Client: The site on this hemerythrin domain-containing protein from Lacibacter is mostly helical, with nonpolar prolines and methionines among histidines and acidic side chains. How can a nanobody cover the greasy parts while satisfying the polar ones?

The target is MKRAEQLQKLSHQHHNGLMAVLLLKKGIEKKAAVDVLSSFIVHCWENELRTHFIKEEVYLHPHFLHLPDLMPMYEQMKAEHHTMRRMIDAVRNGETSEELITSFYTQLEQHIRFEERELFAYIQEHILEEHFAALEKSLGVLTASACSDYPIKFWE

The starting nanobody is QVKLEESGGGLVQAGRSLRLSCAASEHTSSINVMGWFRQAPGKERESVAVITLSKGETSYADSVKGRFTISRDNAKKTLYLQMNSLKPEDTAVYYCAAARTGSVRYDSWGQGTQVTVSS

The predicted pose of the binder on its target:
Amino acid sequence: MKRAEQLQKLSHQHHNGLMAVLLLKKGIEKKAAVDVLSSFIVHCWENELRTHFIKEEVYLHPHFLHLPDLMPMYEQMKAEHHTMRRMIDAVRNGETSEELITSFYTQLEQHIRFEERELFAYIQEHILEEHFAALEKSLGVLTASACSDYPIKFWE
Amino acid sequence: QVKLEESGGGLVQAGRSLRLSCAASEHTSSINVMGWFRQAPGKERESVAVITLSKGETSYADSVKGRFTISRDNAKKTLYLQMNSLKPEDTAVYYCAAARTGSVRYDSWGQGTQVTVSS
């Protein structure tokens, strides 16, 4: 099953997010320093995830205004984004730990799976063309940075 | 468990107005979204309007937009649906529904109230 063209750019960024999850899991297994893993999380956040969340919240919003059935999924998406933003804030404030890092990548993985398996599946089955065309234009260029370009290769 | 009870249904002439109410009989702190659904005879249940409890944001089906208004009185824990310019096509059983925080589905439902719009 192919992802609808209108959602493909967001789904491609989900692949990069899952790669970040994998690298963080490897870092924990290899006992990488918490400070190194924390810097990697901030790197992924600033280069891709922060903008990705904003685009999902802003550009999907008009679609949900016409599909009351999907509002609980939109609210869940925003709640999960909020939780992860709070985790990022904690990392930046030096309030980081192996437990927080593990919680972050677990949340990120579950969040991506929810969006791909439920949210995006429902959206593409209920496409409202007049509202979805505006979404495609607004998503225009989504620049993806490979998290694996992080200079400290703690996963190796 | 959240119990939802609808009221305000009845028989009304086309072009007139009706207001539905939905009372939540228990604490609603775990509810994230509430709304109204309807089911006409022989048809699938369809969404009408919903409101988020976090920010009061609303969503409407295109068939009712501009005619129906959803609102909530947080103090009374009561959900309302103001239905204006009623048409015979609005005839249905109307259900109040809620989704708990963390649920991606509406998981609490009322028993329904009949609305009949005569021509």

Consultant: All structures and binding effects here are computed estimates, which only experiments could confirm. Numbering is sequential along each chain, not an antibody scheme. Mutations are always in the binder, and the residues they contact are the target's.

Client: The first design changes asparagine 32 to arginine, serine 59 to aspartate and tyrosine 106 to glutamate. Asn32 grazes Glu75, Ser59 hydrogen-bonds to the Phe64 and Leu65 backbone, and Tyr106 lies against Asp69 and Pro72. Summarise the consequence.

Consultant: Greatly reduced predicted binding, with no reliable pose. Replacing an aromatic ring with an acid near Asp69 may contribute.

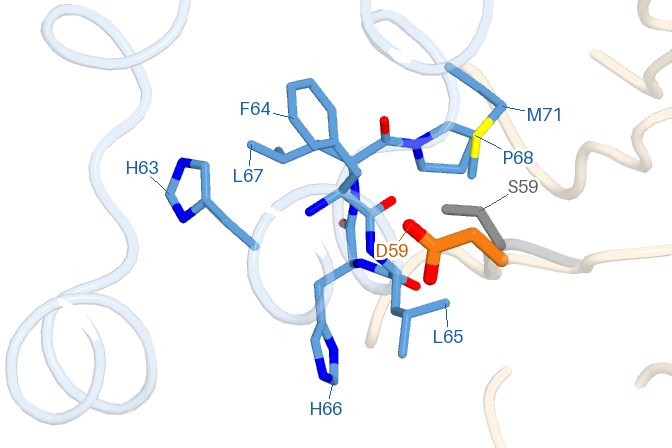
Serine 59 to aspartate, overlaid on the earlier pose near target Phe64, Leu65 and Pro68, with the old side chain gray, the new orange and the target blue. Throughout, dashed lines are the polar contacts of just the one model drawn; the text follows the consensus of the predictions, so the two can differ.

Client: Take threonine 52 to tyrosine, serine 59 to alanine and serine 103 to arginine. Thr52 contacts Met71 and Glu75, and Ser103 skims Pro72. Does binding go down?

Consultant: Yes, predicted binding falls steeply and the placement is uncertain. Tyrosine may crowd the helix, while alanine loses the serine's hydrogen bonds.

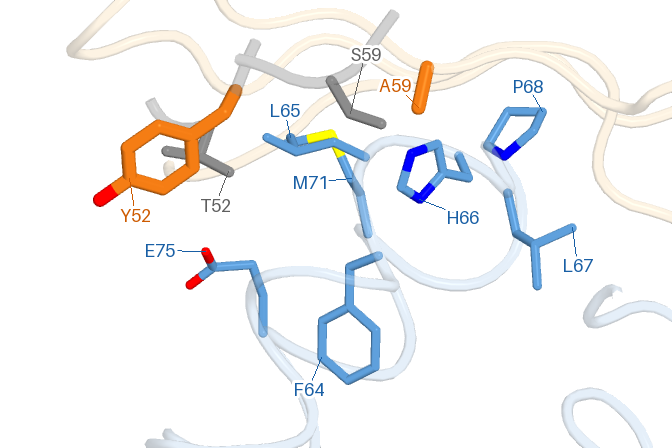
Serine 59 to alanine and threonine 52 to tyrosine, with target Leu65, Met71 and Glu75.

Client: Do asparagine 32 to phenylalanine, valine 33 to threonine and lysine 55 to serine cost us anything? Val33 rests on Met71 and Pro72; Lys55 has no lasting contact.

Consultant: Yes, much predicted binding is lost. Without a dependable pose, the cause is unclear.

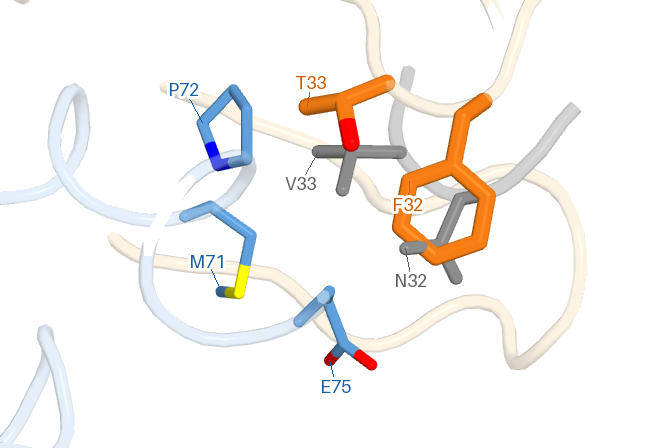
Valine 33 to threonine and asparagine 32 to phenylalanine, with target Met71, Pro72 and Glu75.

Client: In CDR3, Gly102 brushes Gln76 and Arg105 forms a salt bridge with Glu118. Do glycine 102 to phenylalanine and arginine 105 to phenylalanine reduce affinity?

Consultant: Yes, predicted affinity drops sharply, and no convincing complex emerges. Phenylalanine cannot supply that salt bridge, a plausible cause.

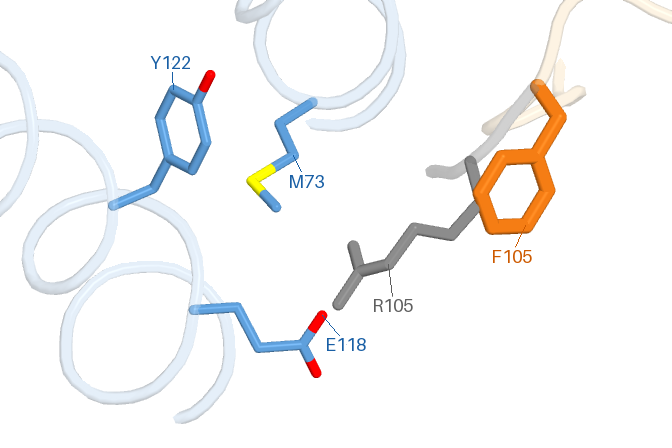
Arginine 105 to phenylalanine, with target Met73, Glu118 and Tyr122.

Client: Summarise valine 33 to serine, lysine 55 to asparagine and serine 103 to alanine. Of the three, only Val33 has substantial contacts.

Consultant: Much weaker predicted binding, with the pose unresolved. Serine may be too small to cover Pro72.

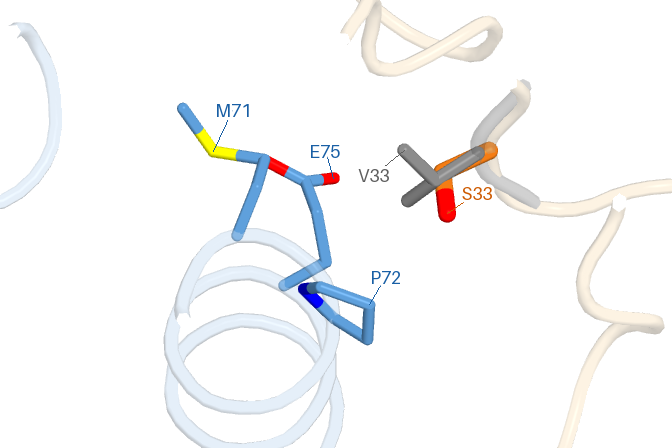
Valine 33 to serine, overlaid on the earlier pose by target Met71, Pro72 and Glu75.

Client: Glu57 in CDR2 hydrogen-bonds to His61 but sits near the like-charged Glu75, which Thr52 touches. After threonine 52 to valine and glutamate 57 to tyrosine, does binding fall?

Consultant: Yes, it falls in the model, and the nanobody docks differently. Val52 meets Glu75 and Ala79, while Tyr57 meets Lys78, Ala79 and His82. Losing the His61 bond may outweigh relief from repulsion.

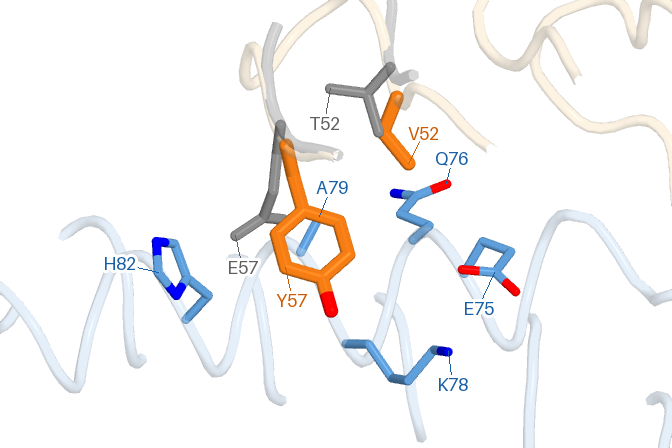
Glutamate 57 to tyrosine and threonine 52 to valine, with the old binder overlaid on the new pose near target Glu75, Lys78 and His82.

Client: Do lysine 55 to asparagine, serine 59 to valine and serine 103 to alanine cost anything? Ser59 has those backbone bonds and touches Leu65 and Pro68.

Consultant: No, predicted binding improves, and this becomes the working design. Val59 nestles against Pro62, His63, Pro68 and Met71, although the binder's Val104 loses Met73. Asn55 and Ala103 contribute little contact, so a compact nonpolar fit at 59 is the likeliest explanation, though it is not isolated.

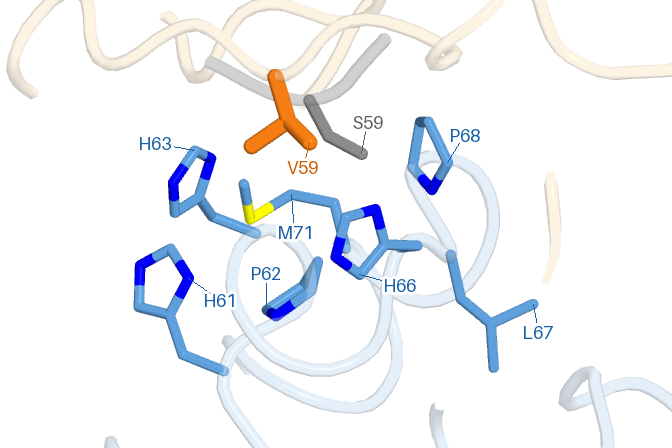
Serine 59 to valine, with target Pro62, His63, Pro68 and Met71.

Client: From there, do valine 50 to tyrosine and valine 59 to tryptophan reduce affinity? Both valines touch Pro68 and Met71.

Consultant: Yes, predicted affinity decreases. Tyr50 keeps both contacts, but Trp59 retains only Pro68. Hydrogen bonds appear to Glu75 and Gln76, while the binder's Asp62 loses His66, suggesting the larger rings shift the interface.

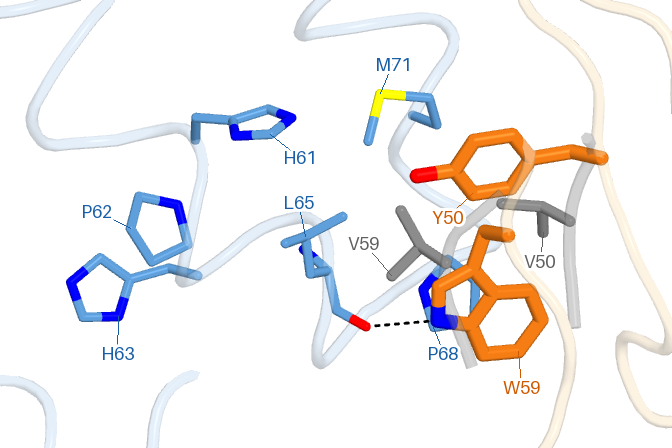
Valine 59 to tryptophan and valine 50 to tyrosine, with target Pro62, Pro68 and Met71.

Client: Summarise valine 33 to alanine, valine 59 to glutamate and tyrosine 106 to leucine. All three original residues touch target prolines.

Consultant: Heavily reduced predicted binding, with no trustworthy pose. Two side chains shrink and one gains a charge, probably weakening that packing.

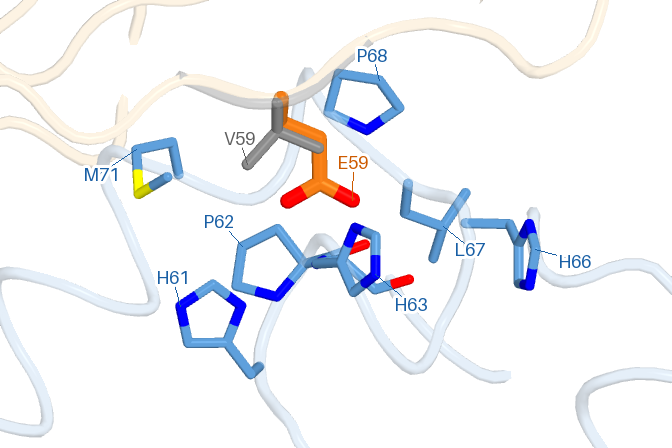
Valine 59 to glutamate, overlaid on the earlier pose near target Pro62, His63 and Pro68.

Client: With valine 59 to asparagine and alanine 103 to phenylalanine, does binding drop? Val59 occupies the Pro62–Pro68 patch; Ala103 only grazes Pro72.

Consultant: Yes, greatly, by the predictions. Asn59 touches only Leu65, Phe103 still hardly reaches Pro72, and the bond to His66 disappears. A polar amide seems poorly suited to the patch.

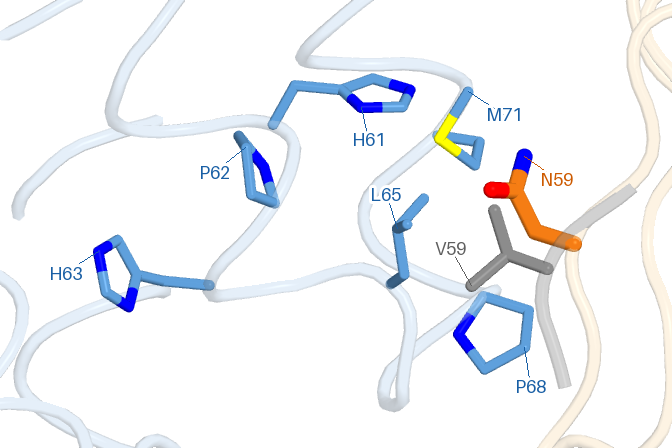
Valine 59 to asparagine, with target Pro62, Leu65 and Pro68.

Client: Is there a cost to valine 50 to proline, valine 59 to serine and tyrosine 106 to tryptophan? The valines share Pro68, and Tyr106 covers Asp69 and Pro72.

Consultant: Yes, a large predicted one. Trp106 keeps those contacts and Ser59 bonds to the Leu65 backbone, but binder positions 50 and 59 both release Pro68, which may explain it.

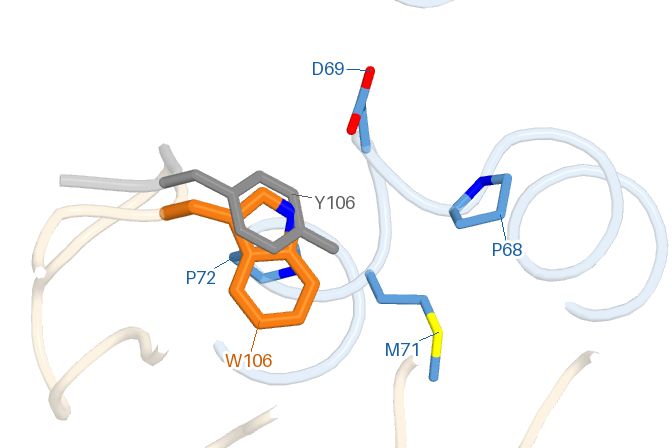
Tyrosine 106 to tryptophan, with target Asp69 and Pro72.

Client: Do valine 59 to lysine, alanine 99 to glutamine and arginine 105 to histidine reduce affinity? Ala99 touches Pro72, and Arg105 now contacts Met73 as well as Glu118.

Consultant: Yes, predicted affinity plunges, leaving no credible pose. Lysine brings charge to the proline patch, and histidine probably cannot maintain the salt bridge.

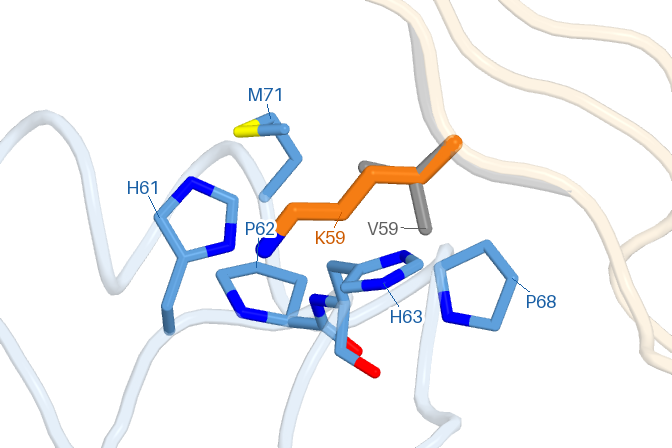
Valine 59 to lysine, overlaid on the earlier pose near target Pro62, His63 and Pro68.

Client: Summarise arginine 105 to serine with tyrosine 106 to tryptophan, the neighbours contacting Glu118 and Pro72 respectively.

Consultant: Far weaker predicted binding and an uncertain placement. Trp106 keeps its contacts in an earlier design, so suspicion leans toward the missing arginine.

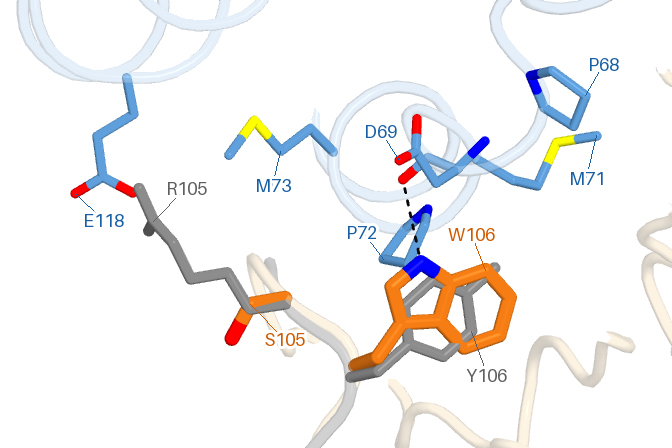
Tyrosine 106 to tryptophan and arginine 105 to serine, with target Asp69, Pro72 and Glu118.

Client: After glutamate 57 to isoleucine and arginine 105 to lysine, does binding decline? The original residues pair with His61 and Glu118.

Consultant: Yes, predicted binding declines severely, without a settled pose. Lysine preserves the charge but lacks arginine's broad hydrogen-bonding group, and isoleucine cannot bond to His61. Either could matter.

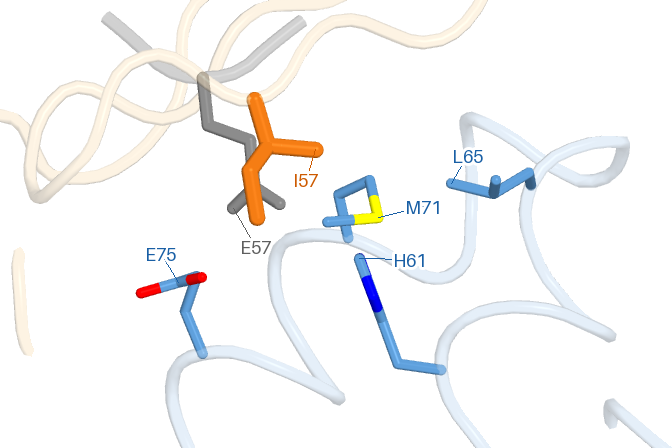
Glutamate 57 to isoleucine, with target His61, Met71 and Glu75.

Client: Do valine 33 to serine, valine 59 to serine and threonine 101 to phenylalanine cost us? Both valines touch Met71; Thr101 has no consistent partner.

Consultant: Yes, the modelled loss is large and the docking unreliable. Two small serines probably leave nonpolar surface uncovered.

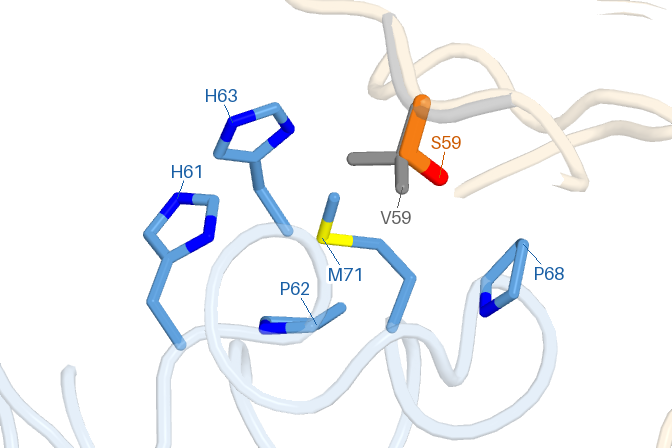
Valine 59 to serine, overlaid on the earlier pose near target Pro62, Pro68 and Met71.

Client: Do valine 50 to phenylalanine, alanine 99 to leucine and arginine 105 to glycine reduce affinity? These positions contact Pro68, Pro72 and Glu118 respectively.

Consultant: Yes, predicted affinity is far lower, with no clear binding mode. Added bulk may crowd the prolines, and the salt bridge cannot form.

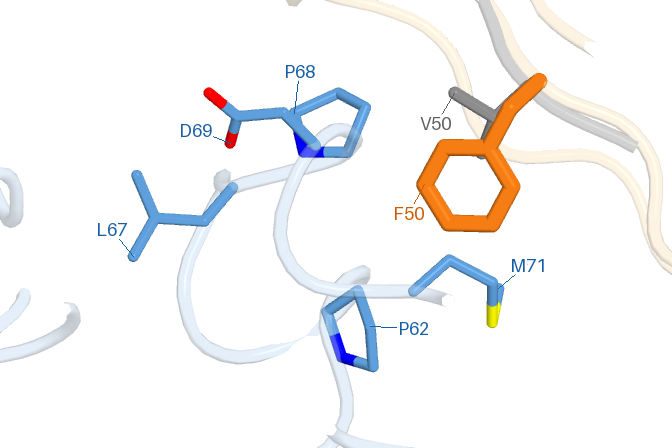
Valine 50 to phenylalanine, overlaid on the earlier pose near target Pro68 and Met71.

Client: Summarise asparagine 32 to glutamate, valine 104 to tyrosine and tyrosine 106 to phenylalanine. Asn32 starts out beside Glu75, Val104 touches Gln76 and Phe114, and Tyr106 covers Pro72.

Consultant: Greatly reduced predicted binding, with no secure pose. Repulsion from Glu75 or crowding at Phe114 could be responsible.

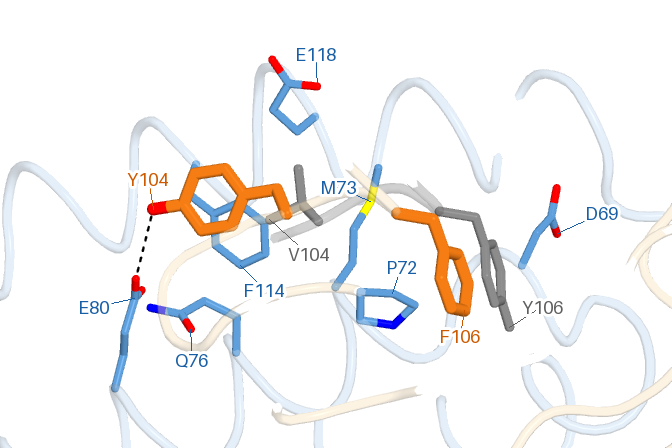
Valine 104 to tyrosine and tyrosine 106 to phenylalanine, with target Pro72, Gln76 and Phe114.

Client: After valine 33 to asparagine and threonine 52 to serine, does binding go down? Val33 contacts Met71 and Pro72, and Thr52 touches Glu75.

Consultant: No, predicted binding rises, making this the working design. Asn33 retains Pro72, and Asn33, Ser52 and the unchanged Asn32 all hydrogen-bond to Glu75. The binder's Glu57 no longer lies close to that acid, and Val104 regains Met73, though Val59 loses Met71. Surrounding the carboxylate with neutral donors probably helps, but the two mutations cannot be credited separately.

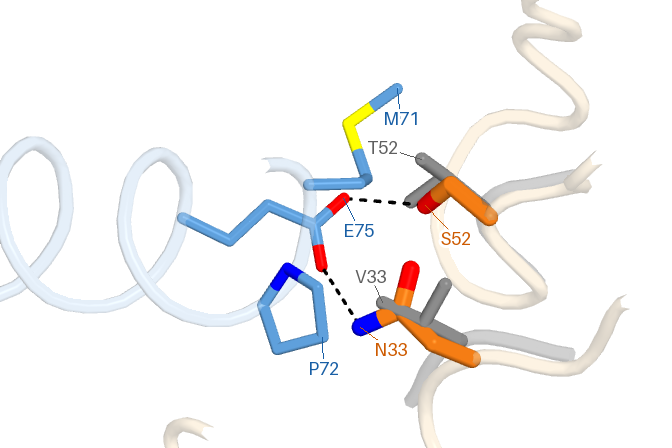
Valine 33 to asparagine and threonine 52 to serine, with target Met71, Pro72 and Glu75.

Client: Which design is best overall?

Consultant: That one, with a confidently modelled interface and far better predicted binding than the start. It carries Asn33, Ser52, Asn55, Val59 and Ala103.

Its sequence is QVKLEESGGGLVQAGRSLRLSCAASEHTSSINNMGWFRQAPGKERESVAVISLSNGETVYADSVKGRFTISRDNAKKTLYLQMNSLKPEDTAVYYCAAARTGAVRYDSWGQGTQVTVSS

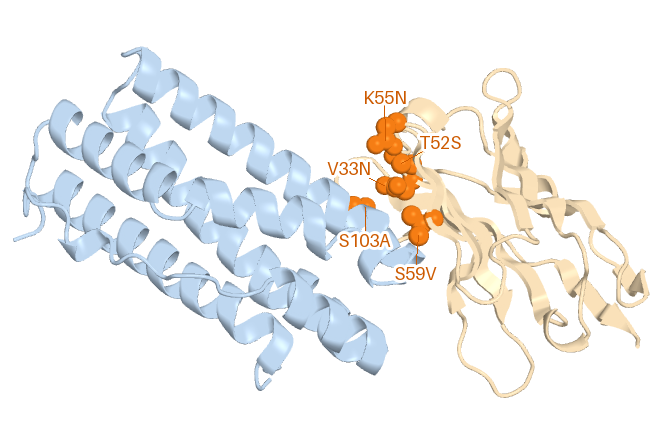
The final complex, with the target pale blue, the binder pale orange and the changed side chains as orange spheres.

Client: What does this target want from a binder?

Consultant: The predictions favor compact valines at binder positions 50 and 59 around the target's Pro68, and neutral donors at 32, 33 and 52 around Glu75. At 33, asparagine appears to combine packing with hydrogen bonding, whereas designs with serine, threonine or alanine fare badly.

They also favor keeping the binder's Arg105 for Glu118, Tyr106 for Asp69 and Pro72, Ala99 for Pro72, Val104 for Phe114, Glu57 for His61 and Asp62 for His66. They disfavor charge at 59, bulky rings at 50, 52 or 59, and replacing Arg105 or Tyr106, although each of these warnings rests on combined mutations.